The starting design is a 94-residue minibinder modelled against CcmA, a bactofilin-family protein from Ferrimonas.

Target sequence: MFGKTKKSRAGLTYFAQSTRLEGSLHVEGDCVVDGHIIGELTATGLIVVESAGTIEGQVTAEQVQVEGKITGNLECQRLTIAASGTVEGEIVTDKIEIFNGGQFIGSRVKDKPKLLENKQPELEIACSKAS

Starting binder sequence: GERTIKVLGNTLRVRPLPPSKNGPPSWSYRGRVPDNPRKVIQKIFDAQDEILKEGEEIKVQINLVDGGLLDVKPVAPSEEALEKFERKLKRLSQ

Backbone model:
């Protein structure tokens, strides 16, 4: 029995080393980041940041494994900082592990995501148009 | 002469770091933790978590180097906040 992954789309998204993206990205399932992403990356499963990969901004996933660098805000259930990995920023995670060679700079809070107010932005009447 | 504390039986030397220009106060907790560095690091996170849950600010820099050399630098708005972090860490370390 191999390490079973729960694939919602039967695929893996891969950002190759030459990739440079700015923006908001939503990935169904798992992804591997070997390039540079600035902005927001949300995955429904596992994000692996390879040794050459970087993410700057907001990161949300079920699990995150870092051999490269993440700077910014991170929310996940389990974070692993492997050898050579660096995470700098504000982290919300239930479980965090740092292996030899890993580095963490910032703040970590152990709350499970309880996103009552963050789950769906209050649909404000963005169209507060009375007409 | 340096002050020390124990975390799960491991001795960490503690010293104030020189303030960076306009930077907040910070201390250095450094020591070799060859057998259980992950458990010691978890206590650091637990202490930080308690402070953050009380609505206060604190950041930590944690480096783990080969051979189990642990370096932890809490950064807080005041030395009183650093003292609070240390008290929580000691309590959580029994």
């Amino acid at each position: 029995m191999f390490g079973k992954t729960k694939k919602s789309r039967a695929g893996l998204t891969y950002f190759a080393q030459s990739t440079r993206l700015e923006g908001s990205l939503h990935v169904e399932g798992d992804c591997v980041v070997d390039g540079h992403i600035i902005g927001e990356l949300t995955a429904t499963g596992l994000i692996v940041v390879e040794s050459a990969g970087t993410i700057e901004g907001q990161v949300t996933a079920e699990q995150v494994q870092v051999e490269g660098k993440i700077t910014g805000n991170l929310e996940c259930q389990r974070l692993t900082i492997a050898a050579s990995g660096t995470v700098e920023g504000e982290i919300v995670t239930d479980k965090i592990e740092i292996f030899n060679g890993g580095q963490f700079i910032g703040s970590r809070v152990k709350d499970k995501p309880k996103l009552l107010e963050n789950k769906q932005p209050e649909l404000e009447i963005a169209c507060s148009k009375a007409s | 002469g340096e002050r020390t504390i124990k975390v799960l039986g491991n001795t960490l030397r503690v010293r104030p770091l020189p303030p960076s220009k306009n930077g907040p106060p910070s201390w250095s907790y450094r020591g070799r933790v060859p057998d259980n560095p992950r458990k010691v690091i978890q206590k650091i996170f637990d202490a930080q978590d308690e402070i953050l849950k009380e609505g206060e600010e604190i950041k930590v820099q944690i480096n783990l180097v080969d051979g189990g050399l642990l370096d932890v630098k809490p950064v807080a708005p005041s030395e009183e906040a650093l003292e609070k972090f240390e008290r929580k860490l000691k309590r959580l370390s029994q």

The binder sits along target residues I96 to D111. Its strand 4 pairs with the target backbone, V60 with G106, I62 with F104, and L64 with G101 and G102. Its helix 1 lies alongside, placing I41 against target I98 and F45 among I96, I98, F104 and R108. On the same helix, Q48 and D49 hydrogen-bond to the target backbone, while R38 and K53 form salt bridges with target E97 and D111, respectively.

All structures and outcomes described here come from computation and were not measured experimentally. Each variant is built on and compared with the reference, meaning the best design up to that point.

## Variant D46N

Binder D46, on helix 1, only grazes target R108. The D46N variant looks like a far worse binder than the starting design in the prediction and is set aside. N46 has no stable target contact, and the binder shifts: I41 and F45 leave target I98, and N63 leaves Q103. The negative charge may help orient the helix near R108, although the direct contacts hardly explain so large an effect.

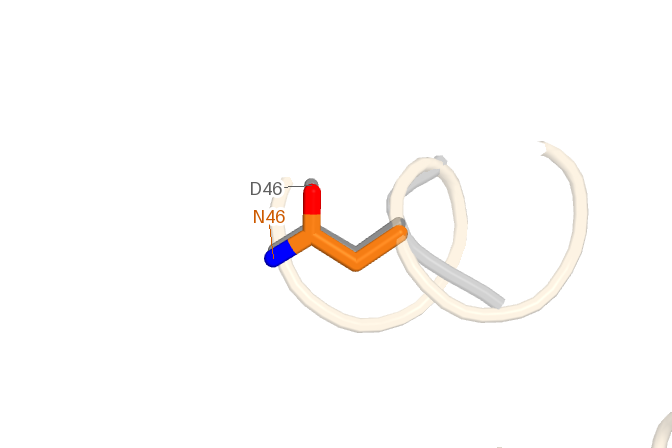
D46N with the old binder overlaid on the new pose, the old side chain gray and the new orange; target residues, blue in close-ups, are too distant to appear here. These views use one predicted model apiece and draw its polar contacts as dashes; only those that persist from model to model count as bonds in the text.

## Variant D49E

Binder D49, on helix 1, hydrogen-bonds to the backbone of target K110. For predicted binding, D49E is highly beneficial, and it becomes the reference. E49 keeps that bond and also rests against V109 and K110, while the backbone of binder I58 loses its bond to target S107. The extra methylene probably lets the side chain lie along the target while still reaching its backbone.

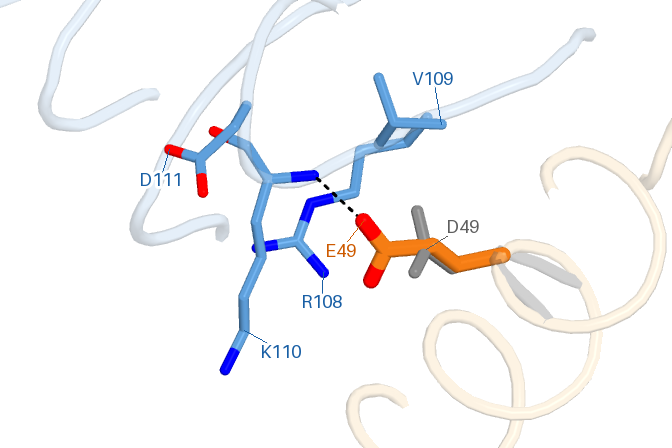
D49E beside target R108, V109, K110 and D111, with the old binder overlaid on the new pose.

## Variant G67T

Binder G67 lies in a loop, in marginal contact with target N100. The predicted affinity of G67T is similar to that of the reference, so glycine stays. T67 is just as peripheral, and a new hydrogen bond from binder N63 to target Q103 brings no evident advantage.

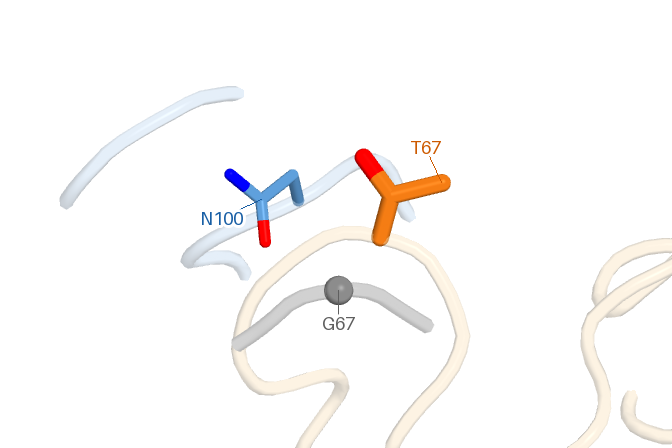
G67T beside target N100.

## Variant R38L

Binder R38, on helix 1, leans on target E97 and forms a salt bridge with it. When modelled, R38L hurts binding and is not kept. L38 contacts E97 and I98, but the salt bridge is gone and binder E49 no longer rests against target K110. Nonpolar contact apparently fails to replace a polar interaction here.

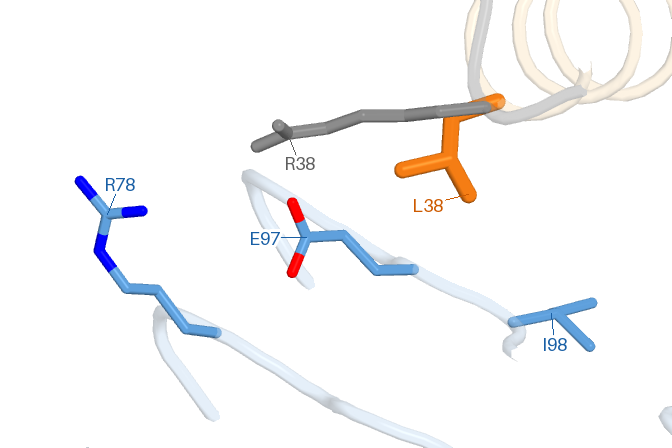
R38L with target R78, E97 and I98.

## Variant I62M

Binder I62, on strand 4, pairs with the backbone of target F104 and nestles against I98 and F104. With I62M, the predicted interaction is undermined, and isoleucine is retained. M62 preserves the backbone pairing and the I98 contact but stops packing against F104. Branched isoleucine probably fills this space better than a flexible, unbranched chain.

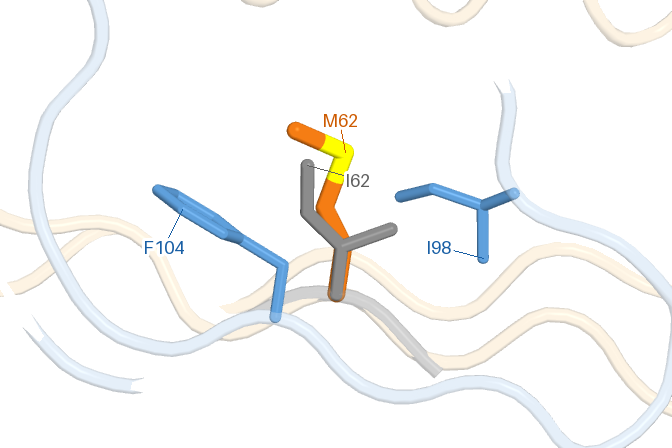
I62M with target I98 and F104.

## Variant Q48Y

Binder Q48, on helix 1, hydrogen-bonds to the backbone of target G106 and R108 and lies against S107. Relative to the reference, Q48Y is computed to be far worse and is dropped. The variant cannot be placed reliably on the target. A bulky ring presumably cannot reproduce the bonding of the glutamine amide, which can donate and accept at the spacing of a backbone edge.

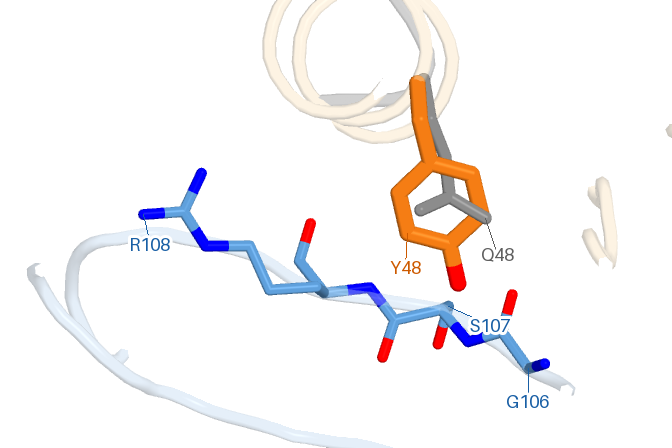
Q48Y overlaid on the earlier design's pose, with target G106, S107 and R108.

## Variant L64M

Binder L64, on strand 4, touches target I98, F99 and N100 and pairs with the backbone of G101 and G102. The L64M variant looks like a worse binder in the model and is not adopted. M64 keeps these contacts, and binder Q48 gains a hydrogen bond to target S107. However, binder F45 leaves I98, and E49 loses its V109 contact and its bond to K110, suggesting that the longer side chain disturbs the seating of helix 1.

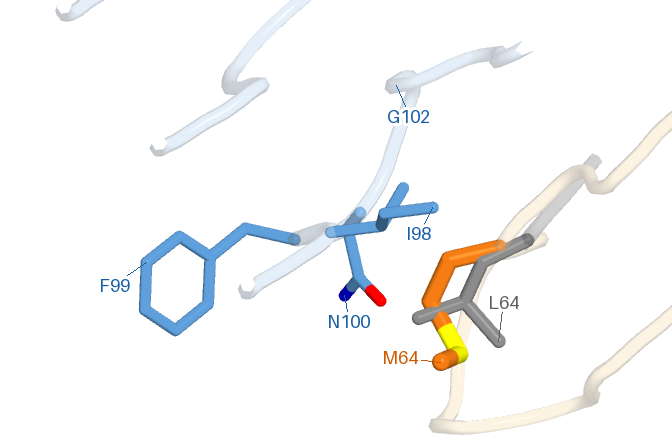
L64M with target I98, F99, N100 and G102.

## Variant G55M

Binder G55, in the loop between helix 1 and strand 4, has no persistent target contact. As far as predicted binding goes, G55M is severely detrimental, so glycine stays. No dependable bound arrangement emerges. Glycine permits backbone angles that other residues disfavor, and the loop may need them to hold helix and strand in register.

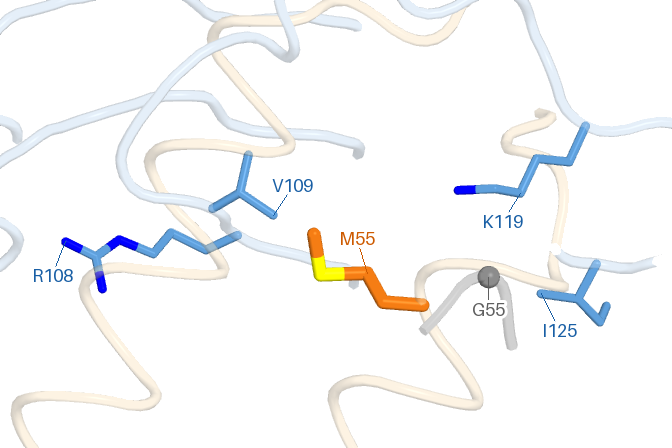
G55M overlaid on the earlier design's pose, with target R108, V109, K119 and I125.

## Variant L64P

L64P puts proline in place of the binder leucine that lies against target I98, F99 and N100. Computed affinity is similar to that of the reference, which stands. P64 still touches I98 and N100 and bonds to G101, but loses F99 and, lacking a backbone NH, the bond to G102. Binder I41 and F45 also leave I98, and E49 leaves V109. New hydrogen bonds may compensate, from binder Q42 to target R108 and from binder Q48 and I58 to S107.

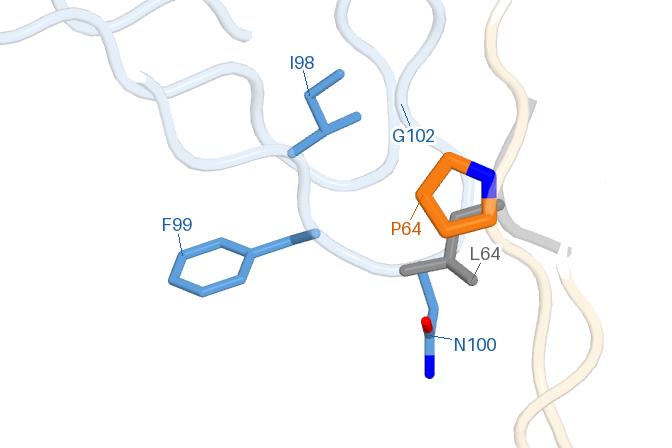
L64P with target I98, F99, N100 and G102.

## Variant R38N

R38N replaces the binder arginine that forms the salt bridge with target E97. In the calculation this change helps binding, and D49E/R38N becomes the reference. N38 still lies against E97 and now hydrogen-bonds to the backbone of target I98. Since leucine also gives up the salt bridge but fares worse, the gain probably comes from the short amide engaging the backbone.

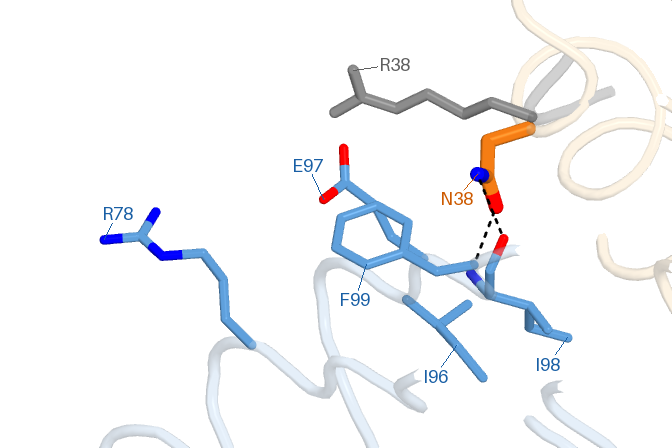
R38N with target R78, I96, E97, I98 and F99.

## Variant F45M

In the new reference, binder F45 sits against target I96, F104 and R108. F45M leaves the predicted interaction essentially undisturbed and is not carried forward. M45 reaches the same residues, suggesting that nonpolar bulk matters more here than aromaticity.

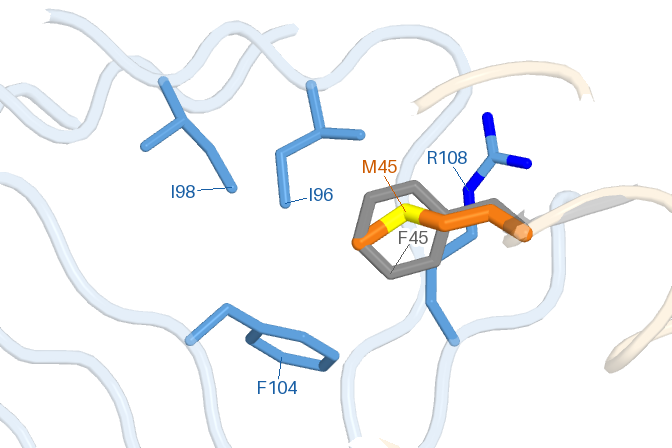
F45M with target I96, I98, F104 and R108.

## Variant N63H

Binder N63, on strand 4, rests against target Q103. N63H is computed to be about equivalent to the reference, so asparagine remains. H63 makes the same contact, and its ring appears to find nothing further to engage.

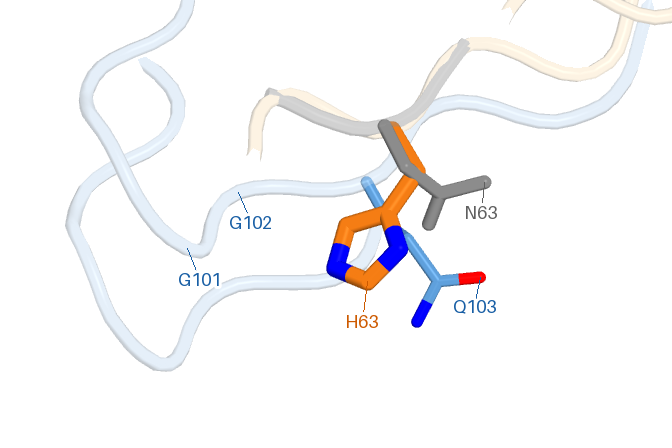
N63H with target G101, G102 and Q103.

## Variant E54A

Binder E54, at the end of helix 1, makes no lasting contact with the target. The modelled E54A variant looks like neither a better nor a worse binder and is not kept. A54 is likewise unengaged, so the charge at this position probably contributes little.

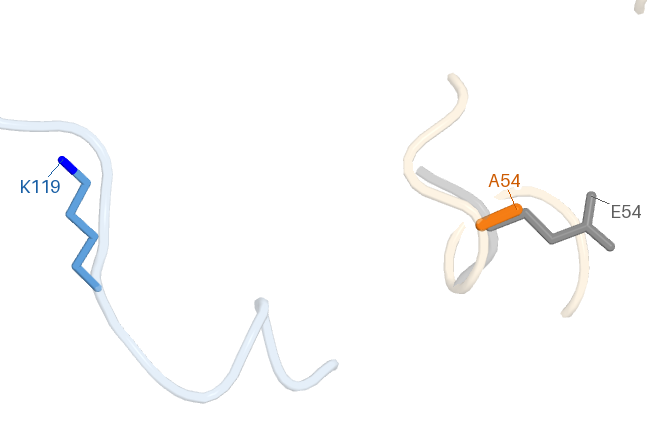
E54A with target K119.

## Variant D66N

Binder D66, on strand 4, only brushes target N100. For predicted binding, D66N is neutral, and the reference is unchanged. N66 stays at the same fringe of the interface, where acid and amide seem interchangeable.

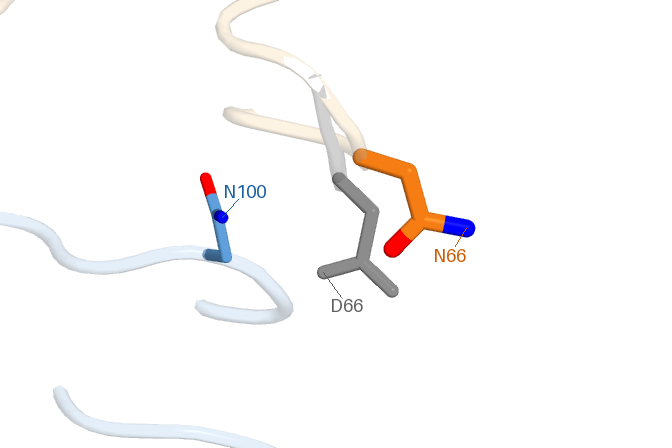
D66N beside target N100.

## Variant V65K

Binder V65, on strand 4, makes glancing contact with target N100 and G101. The expected affinity of V65K is similar to that of the reference, and valine stays. K65 is no more involved, and binder L52 loses contact with target V109 at no apparent cost. The lysine probably remains exposed to solvent.

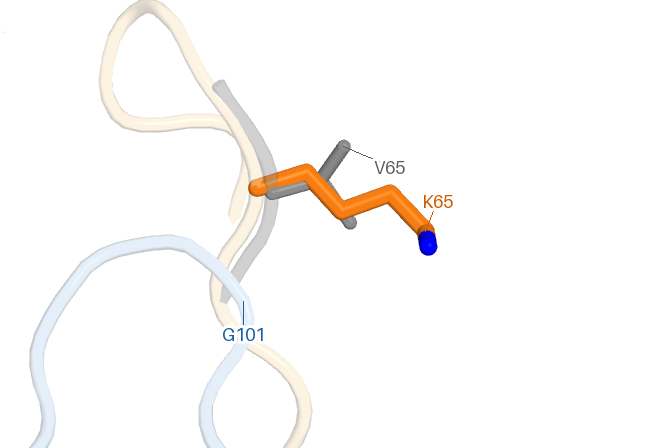
V65K beside target G101.

## Variant K59N

Binder K59, on strand 4, lies against target G106. When modelled, K59N neither helps nor hurts binding and is not adopted. N59 keeps the contact, which seems to require neither the length nor the charge of lysine.

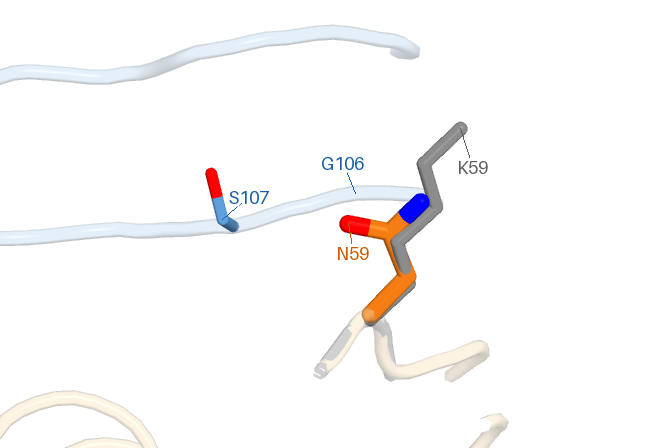
K59N with target G106 and S107.

## Variant F45Y

F45Y adds a hydroxyl to the binder ring that sits among target I96, F104 and R108. The change greatly undermines the predicted interaction, and phenylalanine is retained. Y45 touches the same residues, so the contacts alone do not explain the result. Given that methionine is tolerated, a plausible cause is the cost of burying a polar hydroxyl in a largely nonpolar site.

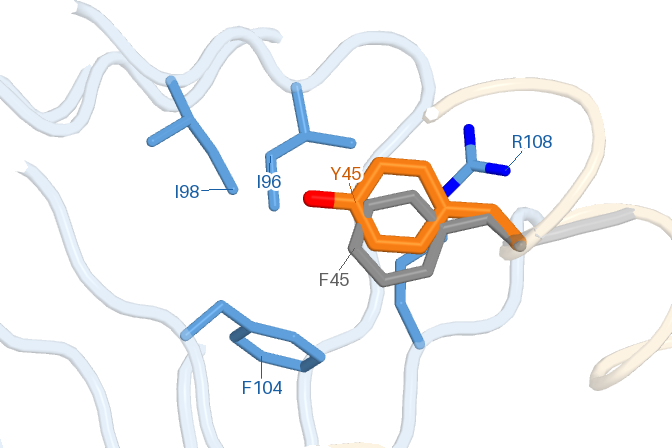
F45Y with target I96, I98, F104 and R108, the old binder overlaid on the new pose.

## Variant Q48R

Q48R replaces the binder glutamine that bridges the backbone of target G106 and R108. Against the reference, the variant is computed to be far worse and is set aside. As with tyrosine, its placement on the target is uncertain. Arginine is longer and its side chain cannot accept a hydrogen bond, supporting the inference that this site depends on the size and bonding pattern of glutamine.

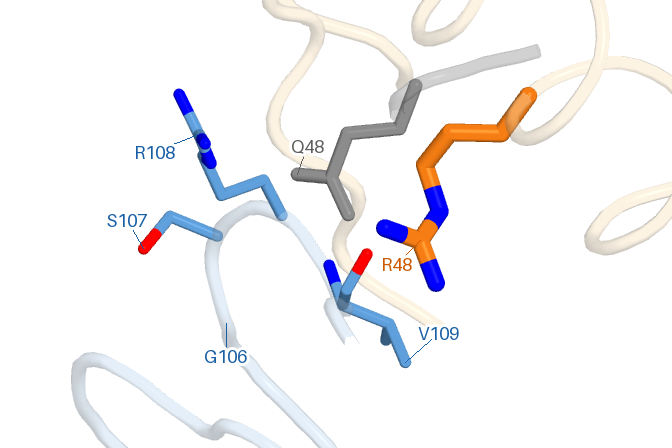
Q48R with target G106, S107, R108 and V109.

## Variant L64G

L64G removes the binder side chain that covers target I98, F99 and N100. In the prediction, this variant looks like a far worse binder, and leucine stays. G64 still pairs with the backbone of G101 and G102, but its packing is gone. Binder E49 and L52 also leave target V109, and E49 loses its bond to K110. Taken with the methionine and proline results, this suggests that a compact nonpolar side chain steadies the wider interface.

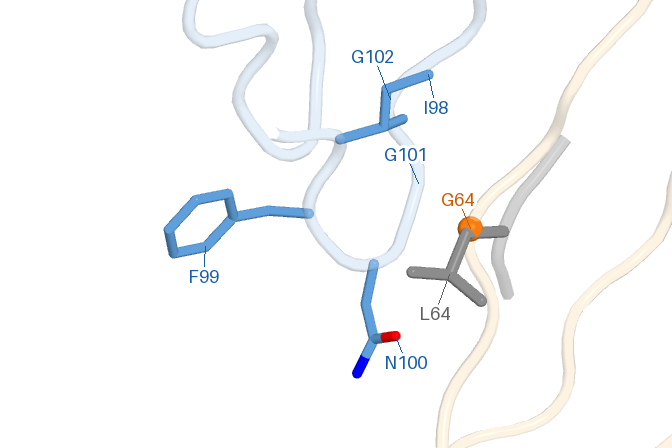
L64G with target I98, F99, N100, G101 and G102.

## Final design

The best design is R38N/D49E, which is predicted to bind far better than the starting design and has a confidently modelled interface.

Final binder sequence: GERTIKVLGNTLRVRPLPPSKNGPPSWSYRGRVPDNPNKVIQKIFDAQEEILKEGEEIKVQINLVDGGLLDVKPVAPSEEALEKFERKLKRLSQ

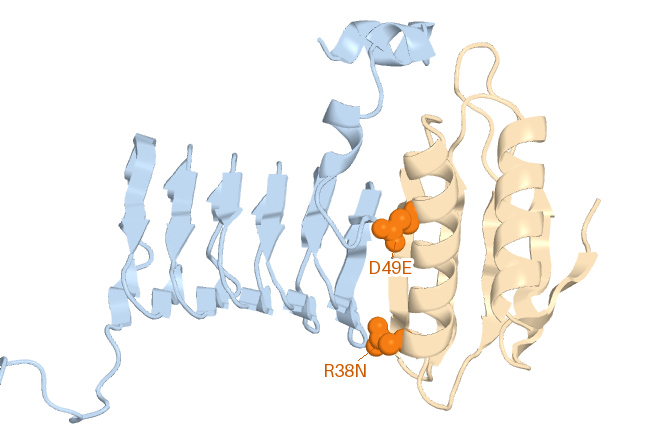
The final complex, with the target pale blue, the binder pale orange and the changed side chains, N38 and E49, as orange spheres.

## What the target favors

The predictions favor a binder that engages the target backbone with both a paired strand and polar side chains from a helix. Binder V60, I62 and L64 supply the strand pairing. On the helix, the preferred residues are asparagine at 38 for the backbone of target I98, glutamine at 48 for G106 and R108, and glutamate at 49 for K110.

The nonpolar surface around target I96, I98 and F104 favors closely fitted hydrophobic side chains: phenylalanine or methionine at binder position 45, isoleucine at 62, and leucine at 64, where proline is comparable. Binder positions 54, 59, 63, 65, 66 and 67 each tolerate the one substitution tried, without predicted gain.

The predictions disfavor leucine at binder position 38, tyrosine at 45, tyrosine or arginine at 48, methionine at 62 or 64, and glycine at 64. They also favor keeping binder D46 and G55, which have little or no contact with the target but may help hold the contacting residues in place.